The target is a NAC domain-containing protein from Solanum, a member of a family of plant transcription factors. The site spans its N-terminal segment, neighbouring loops and strands, and a helix near its C-terminus.

Target sequence: MEKRFTPPSDCELAMRLVKFVTGKQNAGFIGLADVYDKVPCELIRENSMKTHYFFTELKKKKTREKEYSNRFNRVTKSGGIWIQQDTGKPILDEDEKLIIGYKRSLKFKHDDPSLNGKWMMKEYYLAESLLRQLKYKETKDFVISAIKKNPKSVIKGNTVSADAVEYKRFIDSVLQYETQEPGMENQENLG

Starting design, a three-helix minibinder: MSEEERIKKQKELNSLAEQQEWLIAMAREAAGGSADLAELLKDPDFKKQLFALIKKAQKVFKELQ

This is the structural model for those sequences.
């Protein structure tokens, strides 16, 4: 059967987070970054079309507040903030029997109109019952932050968006690569 | 073409671009994490899947003209 390379499912992401918190995660497509201390353009190429994944730590608010309130500080450098848009949706295991984690949506807000609303995030976190089964003793709140460009930021009208222009350039470069020897093209800047 | 049809074609391009970037990311992971595109293209399954996506994208770009 032909190998198919596809984006990760919610369940796969939750299981990779399990491997991360138990010290068993190997190298992969999920990077390490302090997502909540950076502006998204520092994390993600402006013209990238895909979702980018990061292991990161949620930062608790400094006040001694219980976990039922807005307990996390998602303020970024230069005055940005990630604003939660919904409540966490359950993620089931592969047998669809047990809740292993949750997924919530956030949008990036900023006073600068060129940054405001341009980025979306899914935040993946493990179920408390699963963390107890794993005997996770750390007090750190690790999550997977899945960040992508907000598709609603596409400019309306008769013009093709800037992301589409860059995608076409990538396509053209790959097609030229097939017809040329590898050393004749700058392959370090694909995409 | 209608505005609705243009929006549909642009969404299709975004989906194809995302699939392509994921194909590369997953192929790099399978190859140990640092392979460049030239190395990935040596895998015939990867090459076949990449060019299939490229052909689809070329068609959509033509339809948008």
């Amino acid at each position: 059967m032909e190998k198919r390379f596809t984006p990760p499912s919610d369940c796969e992401l939750a299981m990779r987070l399990v491997k991360f918190v138990t010290g068993k995660q190997n190298a992969g497509f999920i990077g390490l970054a302090d997502v909540y201390d950076k502006v998204p353009c520092e994390l993600i190429r402006e013209n990238s079309m895909k979702t980018h994944y990061f292991f990161t730590e949620l930062k608790k608010k400094k006040t001694r507040e219980k976990e039922y309130s807005n307990r996390f500080n998602r303020v970024t450098k230069s005055g940005g903030i990630w604003i939660q848009q919904d409540t966490g949706k359950p993620i089931l295991d592969e047998d669809e029997k047990l809740i292993i984690g949750y997924k919530r949506s956030l949008k990036f807000k900023h006073d600068d109109p060129s940054l405001n609303g341009k980025w979306m995030m899914k935040e993946y976190y493990l179920a408390e019952s699963l963390l107890r089964q794993l005997k996770y003793k750390e007090t750190k709140d690790f999550v997977i932050s899945a960040i992508k460009k907000n598709p609603k930021s596409v400019i309306k009208g008769n013009t093709v968006s800037a992301d589409a222009v860059e995608y076409k350039r990538f396509i053209d470069s790959v097609l030229q690569y097939e017809t040329q020897e590898p050393g004749m093209e700058n392959q370090e800047n694909l995409g | 073409m209608s505005e609705e049809e243009r929006i549909k074609k642009q969404k299709e391009l975004n989906s194809l671009a995302e699939q392509q970037e994921w194909l590369i990311a997953m192929a790099r992971e399978a190859a140990g994490g640092s392979a460049d595109l030239a190395e990935l293209l040596k895998d015939p399954d990867f090459k076949k899947q990449l060019f299939a996506l490229i052909k689809k994208a070329q068609k959509v770009f033509k339809e948008l003209q």

All structures and binding outcomes here were predicted by computation, and none was measured in an assay. Each trial made substitutions in the working design, the best binder predicted up to that point.

## Trial 1

The interaction made by the p.Ala17Met, p.Asp45Glu and p.Phe51Tyr variant was predicted to lose strength against the working design. It could not be placed reliably, leaving the cause uncertain. Ala17 had fitted against target Met49 and Tyr167, and Phe51 against target Val174, Leu175 and Glu178, so extra bulk or a hydroxyl may have been hard to accommodate.

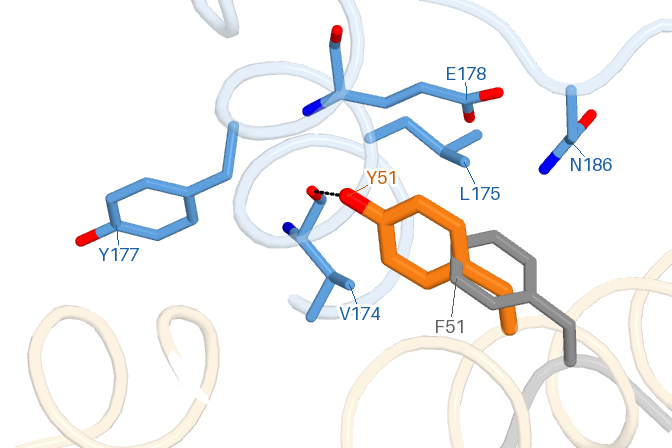
The p.Phe51Tyr substitution near target Val174, Leu175 and Glu178, with the old side chain gray, the new one orange and target residues blue. The close-ups each come from a single predicted structure, whose polar contacts are dashed; some don't hold up in repeat predictions, and the text doesn't count them.

## Trial 2

Carrying p.Ala27Lys, p.Leu41Phe and p.Asp45Glu, the modelled complex appeared less stable than the working design's. No dependable arrangement emerged. Ala27 had touched target Phe5, plausibly a poor neighbour for a long, charged lysine. Leu41 had lacked a steady partner, and glutamate at position 45 preserved a negative charge that had lain near target Glu2.

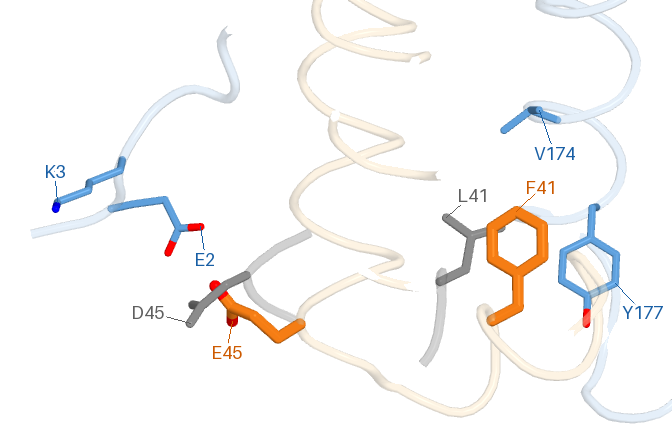
The p.Asp45Glu and p.Leu41Phe substitutions with target Glu2, Lys3, Val174 and Tyr177.

## Trial 3

By the model's reckoning, the p.Arg6Leu, p.Gln20Thr and p.Ile54Ala variant was a stronger binder, and it became the working design. In helix 1, Leu6 reached target Asn158, where arginine had made no steady contact. Thr20 kept glutamine's contacts with target Tyr167 and Phe170 and added a hydrogen bond to Tyr167. In helix 3, Ala54 still touched target Ile171 and Leu175 but gave up Val174, which binder Leu50 picked up. Smaller side chains may have let the helices settle closer, although no substitution was tested alone.

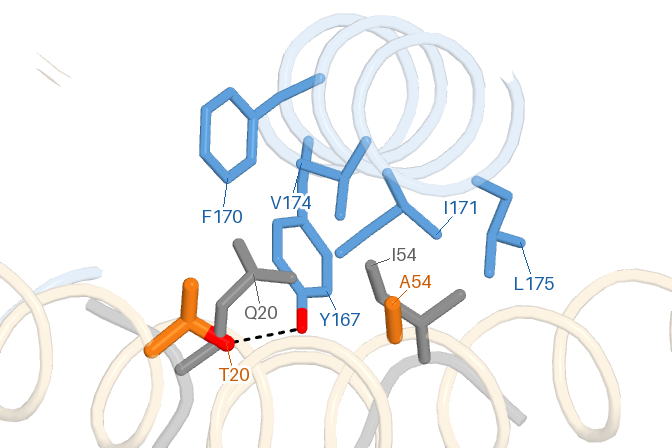
The p.Ile54Ala and p.Gln20Thr substitutions with target Tyr167, Phe170, Ile171, Val174 and Leu175.

## Trial 4

The interaction made by the p.Glu29Arg variant was predicted to gain strength, and the substitution was carried forward. Glu29, late in helix 1, had formed a salt bridge with target Arg16. Arginine instead lay against target Gly28 and hydrogen-bonded to its backbone. The binder also shifted, bringing its Gln10 and Asn14 against target Ser153 and Pro151, so the benefit may have come partly from repositioning.

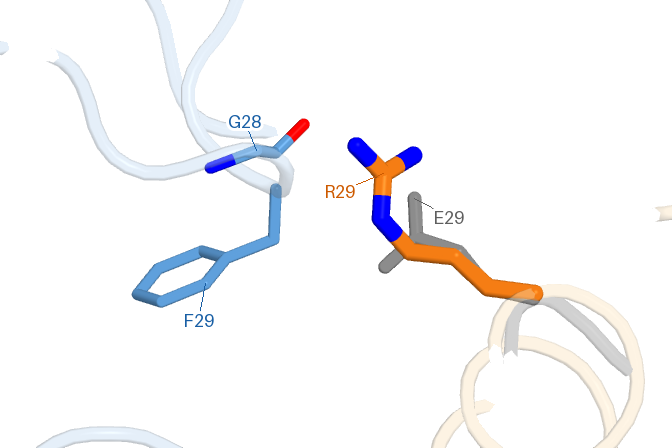
The p.Glu29Arg substitution beside target Gly28 and Phe29, with the old binder laid onto the new pose.

## Trial 5

Carrying p.Glu21Asp, p.Leu37Phe and p.Leu41Tyr, the modelled complex appeared far less stable than the working design's. Its geometry was uncertain. Glu21, in helix 1, had hydrogen-bonded to target Ser48 and the backbone of Met49 and Lys50, which the shorter aspartate might not reach. Alternatively, aromatic rings in helix 2 may have crowded target Phe170 and Tyr177, the leucines' former partners.

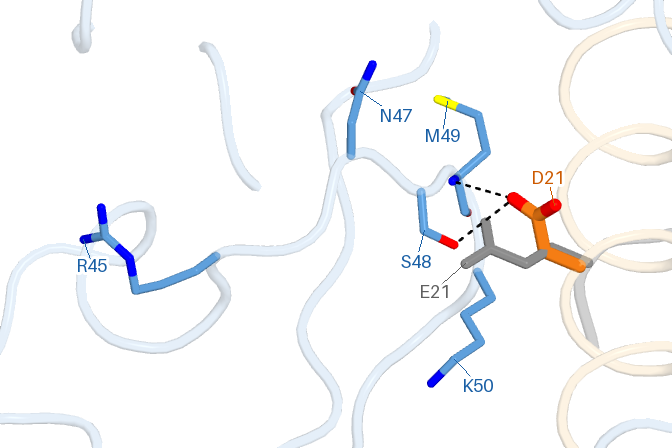
The p.Glu21Asp substitution near target Arg45, Ser48, Met49 and Lys50.

## Trial 6

By the model's reckoning, the p.Gln10Trp, p.Glu21Arg and p.Asp43Trp variant was a far weaker binder than the working design. It found no trustworthy placement. The substitutions put bulk where Gln10 had met target Ser153, reversed the charge at position 21, and removed the carboxylate that paired loop residue Asp43 with target Lys3. Any of these could have contributed.

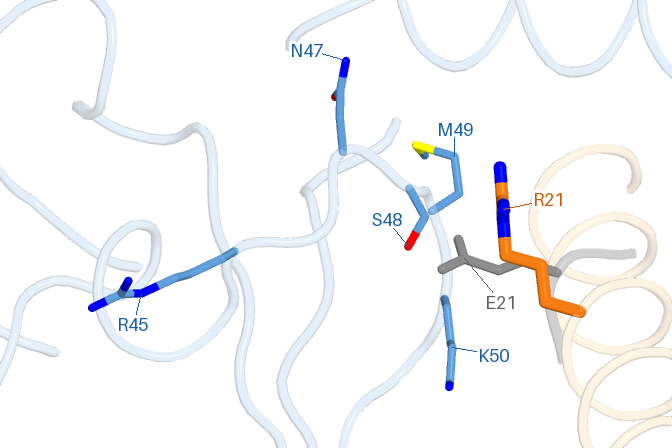
The p.Glu21Arg substitution near target Arg45, Ser48, Met49 and Lys50.

## Trial 7

The interaction made by the p.Glu21Lys variant was predicted to lose much strength against the working design. This substitution alone left the binder's position unresolved. Glutamate can accept hydrogen bonds from backbone amides, whereas charged lysine can only donate them. Together with the aspartate and arginine variants, this suggested that the target loop around Ser48 favored an acceptor with glutamate's reach.

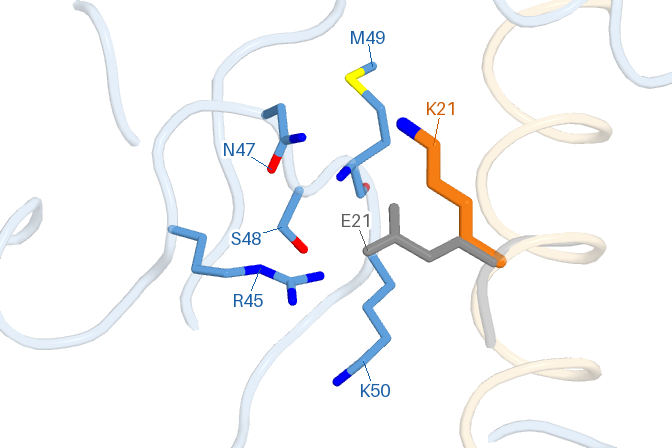
The p.Glu21Lys variant laid onto the earlier design's pose, near target Arg45, Ser48, Met49 and Lys50.

## Trial 8

Carrying p.Ile24Val, p.Asp45Glu and p.Lys55Arg, the modelled complex appeared more stable, and this variant became the working design. Val24 retained isoleucine's contact with target Phe170. In helix 3, the longer Glu45 rested against target Phe5, which aspartate had only grazed. Lys55 had scarcely reached target Leu175 and Glu178, but arginine formed a salt bridge with Glu178. Either firmer contact could explain the gain.

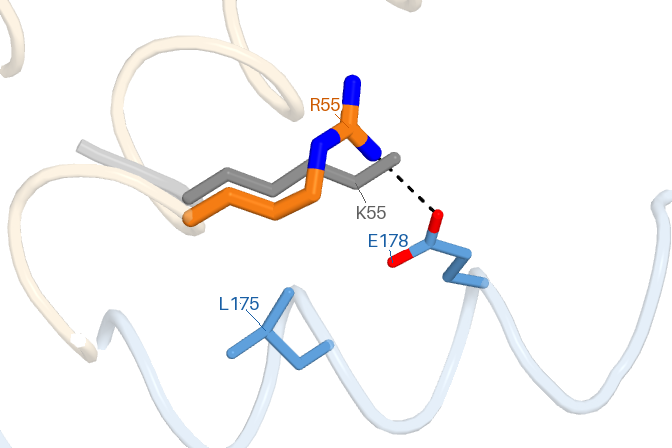
The p.Lys55Arg substitution with target Leu175 and Glu178.

## Trial 9

By the model's reckoning, the p.Ala17His, p.Glu18Ala and p.Gln49Glu variant was a far weaker binder than the working design. His17 added target Asp163 to alanine's contact with Tyr167. Ala18 lost glutamate's contact with target Lys50, hydrogen bond to Thr51 and salt bridge with Lys148, while Glu49 left target Phe5. The binder shifted, and helix 1 lost touch with target Pro151 and Ile155.

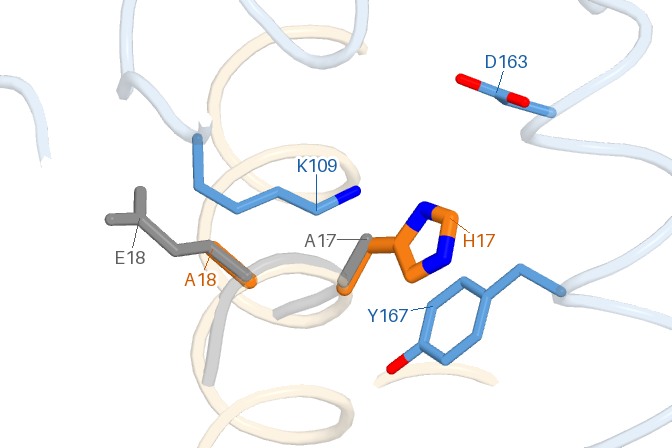
The p.Glu18Ala and p.Ala17His substitutions with target Lys109, Asp163 and Tyr167, the old binder laid onto the new pose.

## Trial 10

The interaction made by the p.Ala17His, p.Glu18Ala and p.Leu41Met variant was predicted to fall far below the working design's strength. Met41 preserved leucine's contact with target Tyr177. His17 again met target Asp163 and Tyr167, Ala18 had no steady partner, and the binder moved, breaking the hydrogen bond from its Glu21 to target Ser48. Suspicion fell on positions 17 and 18.

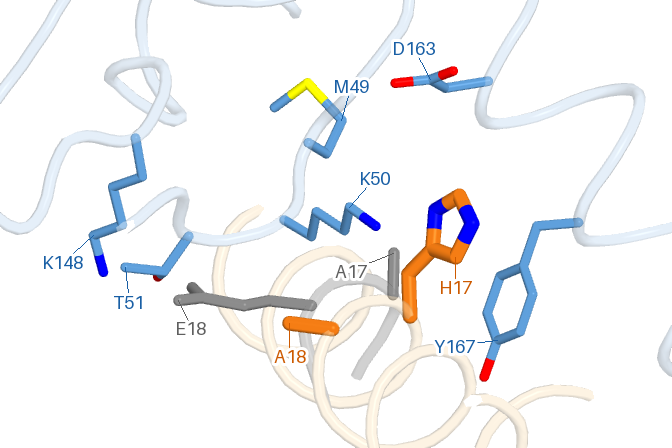
The p.Glu18Ala and p.Ala17His substitutions with target Lys50, Thr51, Lys148, Asp163 and Tyr167.

## Trial 11

Carrying p.Glu18Ala, p.Leu50Met and p.Ala57Ser, the modelled complex appeared about as stable as the working design's, and the variant was not adopted. Ala18 traded glutamate's polar contacts for a touch on target Met49. Met50 reached target Phe170 as well as Val174, and Ser57 added a hydrogen bond to target Tyr167. Either Glu18 was dispensable or these gains offset its loss.

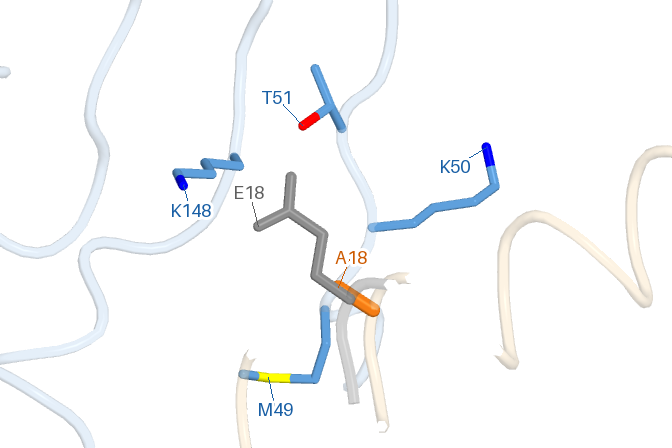
The p.Glu18Ala substitution with target Met49, Lys50, Thr51 and Lys148.

## Trial 12

By the model's reckoning, the p.Ala17His, p.Leu41Met and p.Ala57Ser variant was a far weaker binder than the working design. Met41 kept target Tyr177, and Ser57 again hydrogen-bonded to target Tyr167. His17 touched target Met49, Asp163 and Tyr167, but elsewhere helix 1 lost contacts with target Ile155 and Phe170. Although never tested alone, histidine accompanied a large predicted loss every time, suggesting that its ring wedged the helix away.

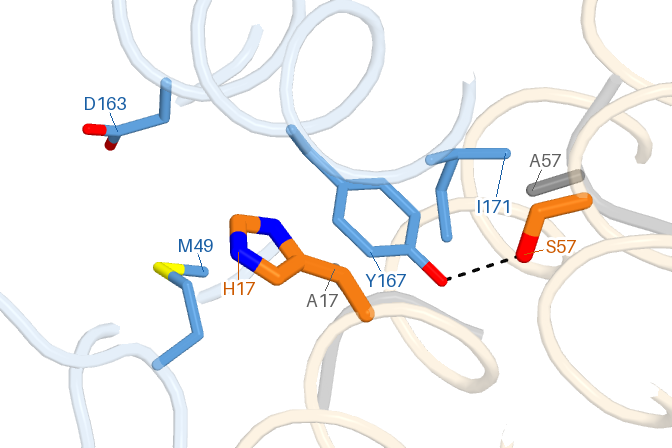
The p.Ala57Ser and p.Ala17His substitutions with target Met49, Asp163, Tyr167 and Ile171.

## Trial 13

The interaction made by the p.Glu18Leu, p.Leu23Arg and p.Phe51Arg variant was predicted to lose much strength against the working design. Leu18 gave up glutamate's polar contacts and only brushed target Thr6. Arg23 lost leucine's contact with target Phe5, and Arg51 kept target Glu178 but not Val174 or Tyr177. The binder shifted, probably in part because charged side chains suited these hydrophobic surfaces poorly.

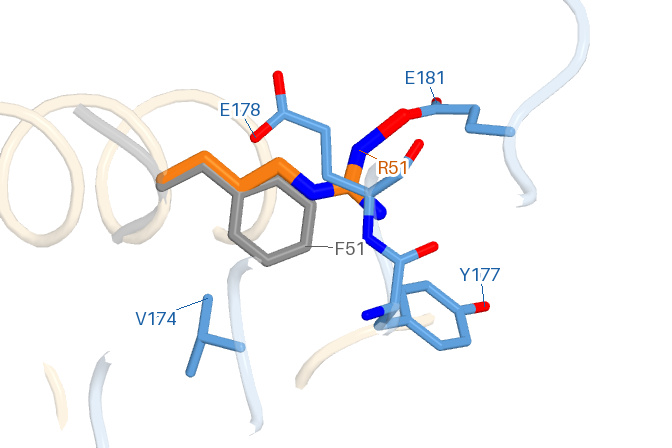
The p.Phe51Arg substitution with target Val174, Tyr177, Glu178 and Glu181, the old binder laid onto the new pose.

## Trial 14

Carrying p.Asn14Ile, the modelled complex appeared far less stable than the working design's. Asn14, in helix 1, had touched target Pro151 and hydrogen-bonded to the backbone of Lys152. Isoleucine met target Met49, Pro151 and Ile155 but could not make that bond, and binder Trp22 also lost its hydrogen bond to the backbone of target Thr6. Added hydrophobic contact apparently could not replace a polar anchor.

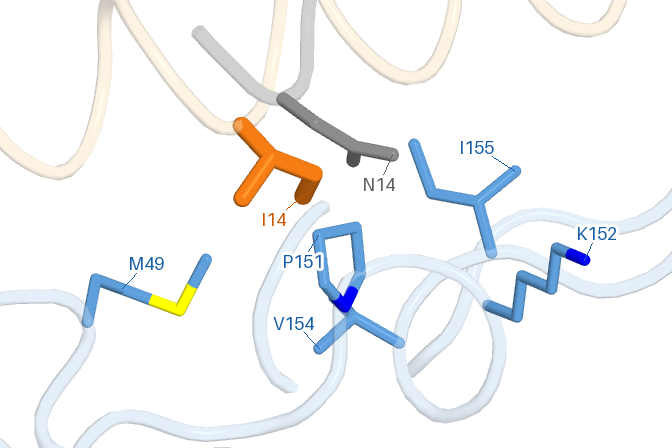
The p.Asn14Ile substitution with target Met49, Pro151, Lys152, Val154 and Ile155.

## Trial 15

By the model's reckoning, the p.Asp43Phe, p.Gln49Phe and p.Leu50Phe variant was a far weaker binder than the working design. No reliable complex emerged. Phenylalanine could not replace the salt bridge between Asp43 and target Lys3, and rings may have been too bulky where Gln49 and Leu50 had met target Phe5 and Val174.

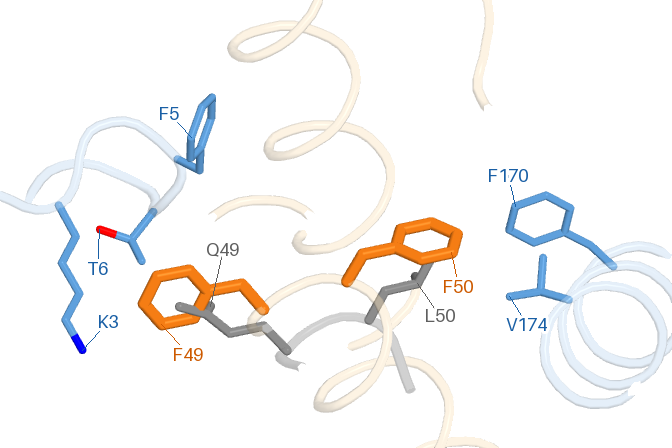
The p.Leu50Phe and p.Gln49Phe substitutions with target Lys3, Phe5, Thr6, Phe170 and Val174.

## The resulting design

The best design came from trial 8 and was predicted to bind far more strongly than the start, with a confidently modelled interface. It carried p.Arg6Leu, p.Gln20Thr, p.Ile24Val, p.Glu29Arg, p.Asp45Glu, p.Ile54Ala and p.Lys55Arg.

Final sequence: MSEEELIKKQKELNSLAEQTEWLVAMARRAAGGSADLAELLKDPEFKKQLFALARKAQKVFKELQ

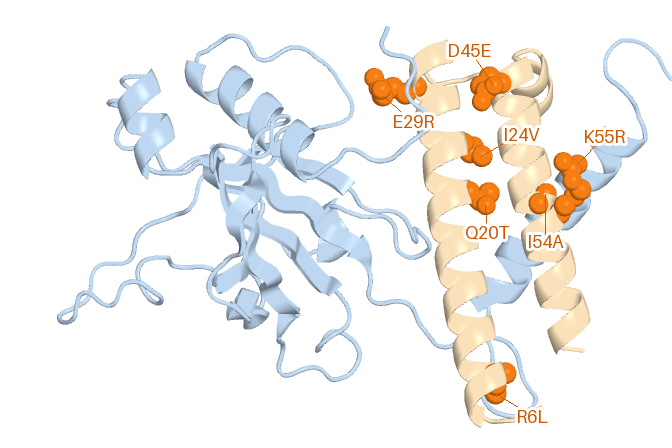
The whole final complex, with the target pale blue, the binder pale orange and side chains that differ from the start as orange spheres.

The predictions favored precise polar contacts with the target's loops. Single substitutions supported binder Glu21 beside target Arg45 and Ser48 to Lys50, Asn14 at the backbone of target Lys152, and Arg29 beside target Gly28.

Along the target helix from Tyr167 to Glu178, they favored compact binder residues (Ala17, Thr20, Val24 and Ala54), hydrophobic Leu37, Leu41, Leu50 and Phe51, and Arg55 pairing with target Glu178. At the target's N-terminal segment, binder Trp22 lay against Pro7 and Pro8, Leu23 and Phe46 covered Phe5, and Asp43 paired with Lys3. These preferences were less certain, because the positions changed only in combination or, like Trp22 and Phe46, not at all.

The predictions disfavored a positive charge at binder position 21, isoleucine in place of Asn14 and, more tentatively, bulk at position 17 or charged side chains at positions 23, 27 and 51.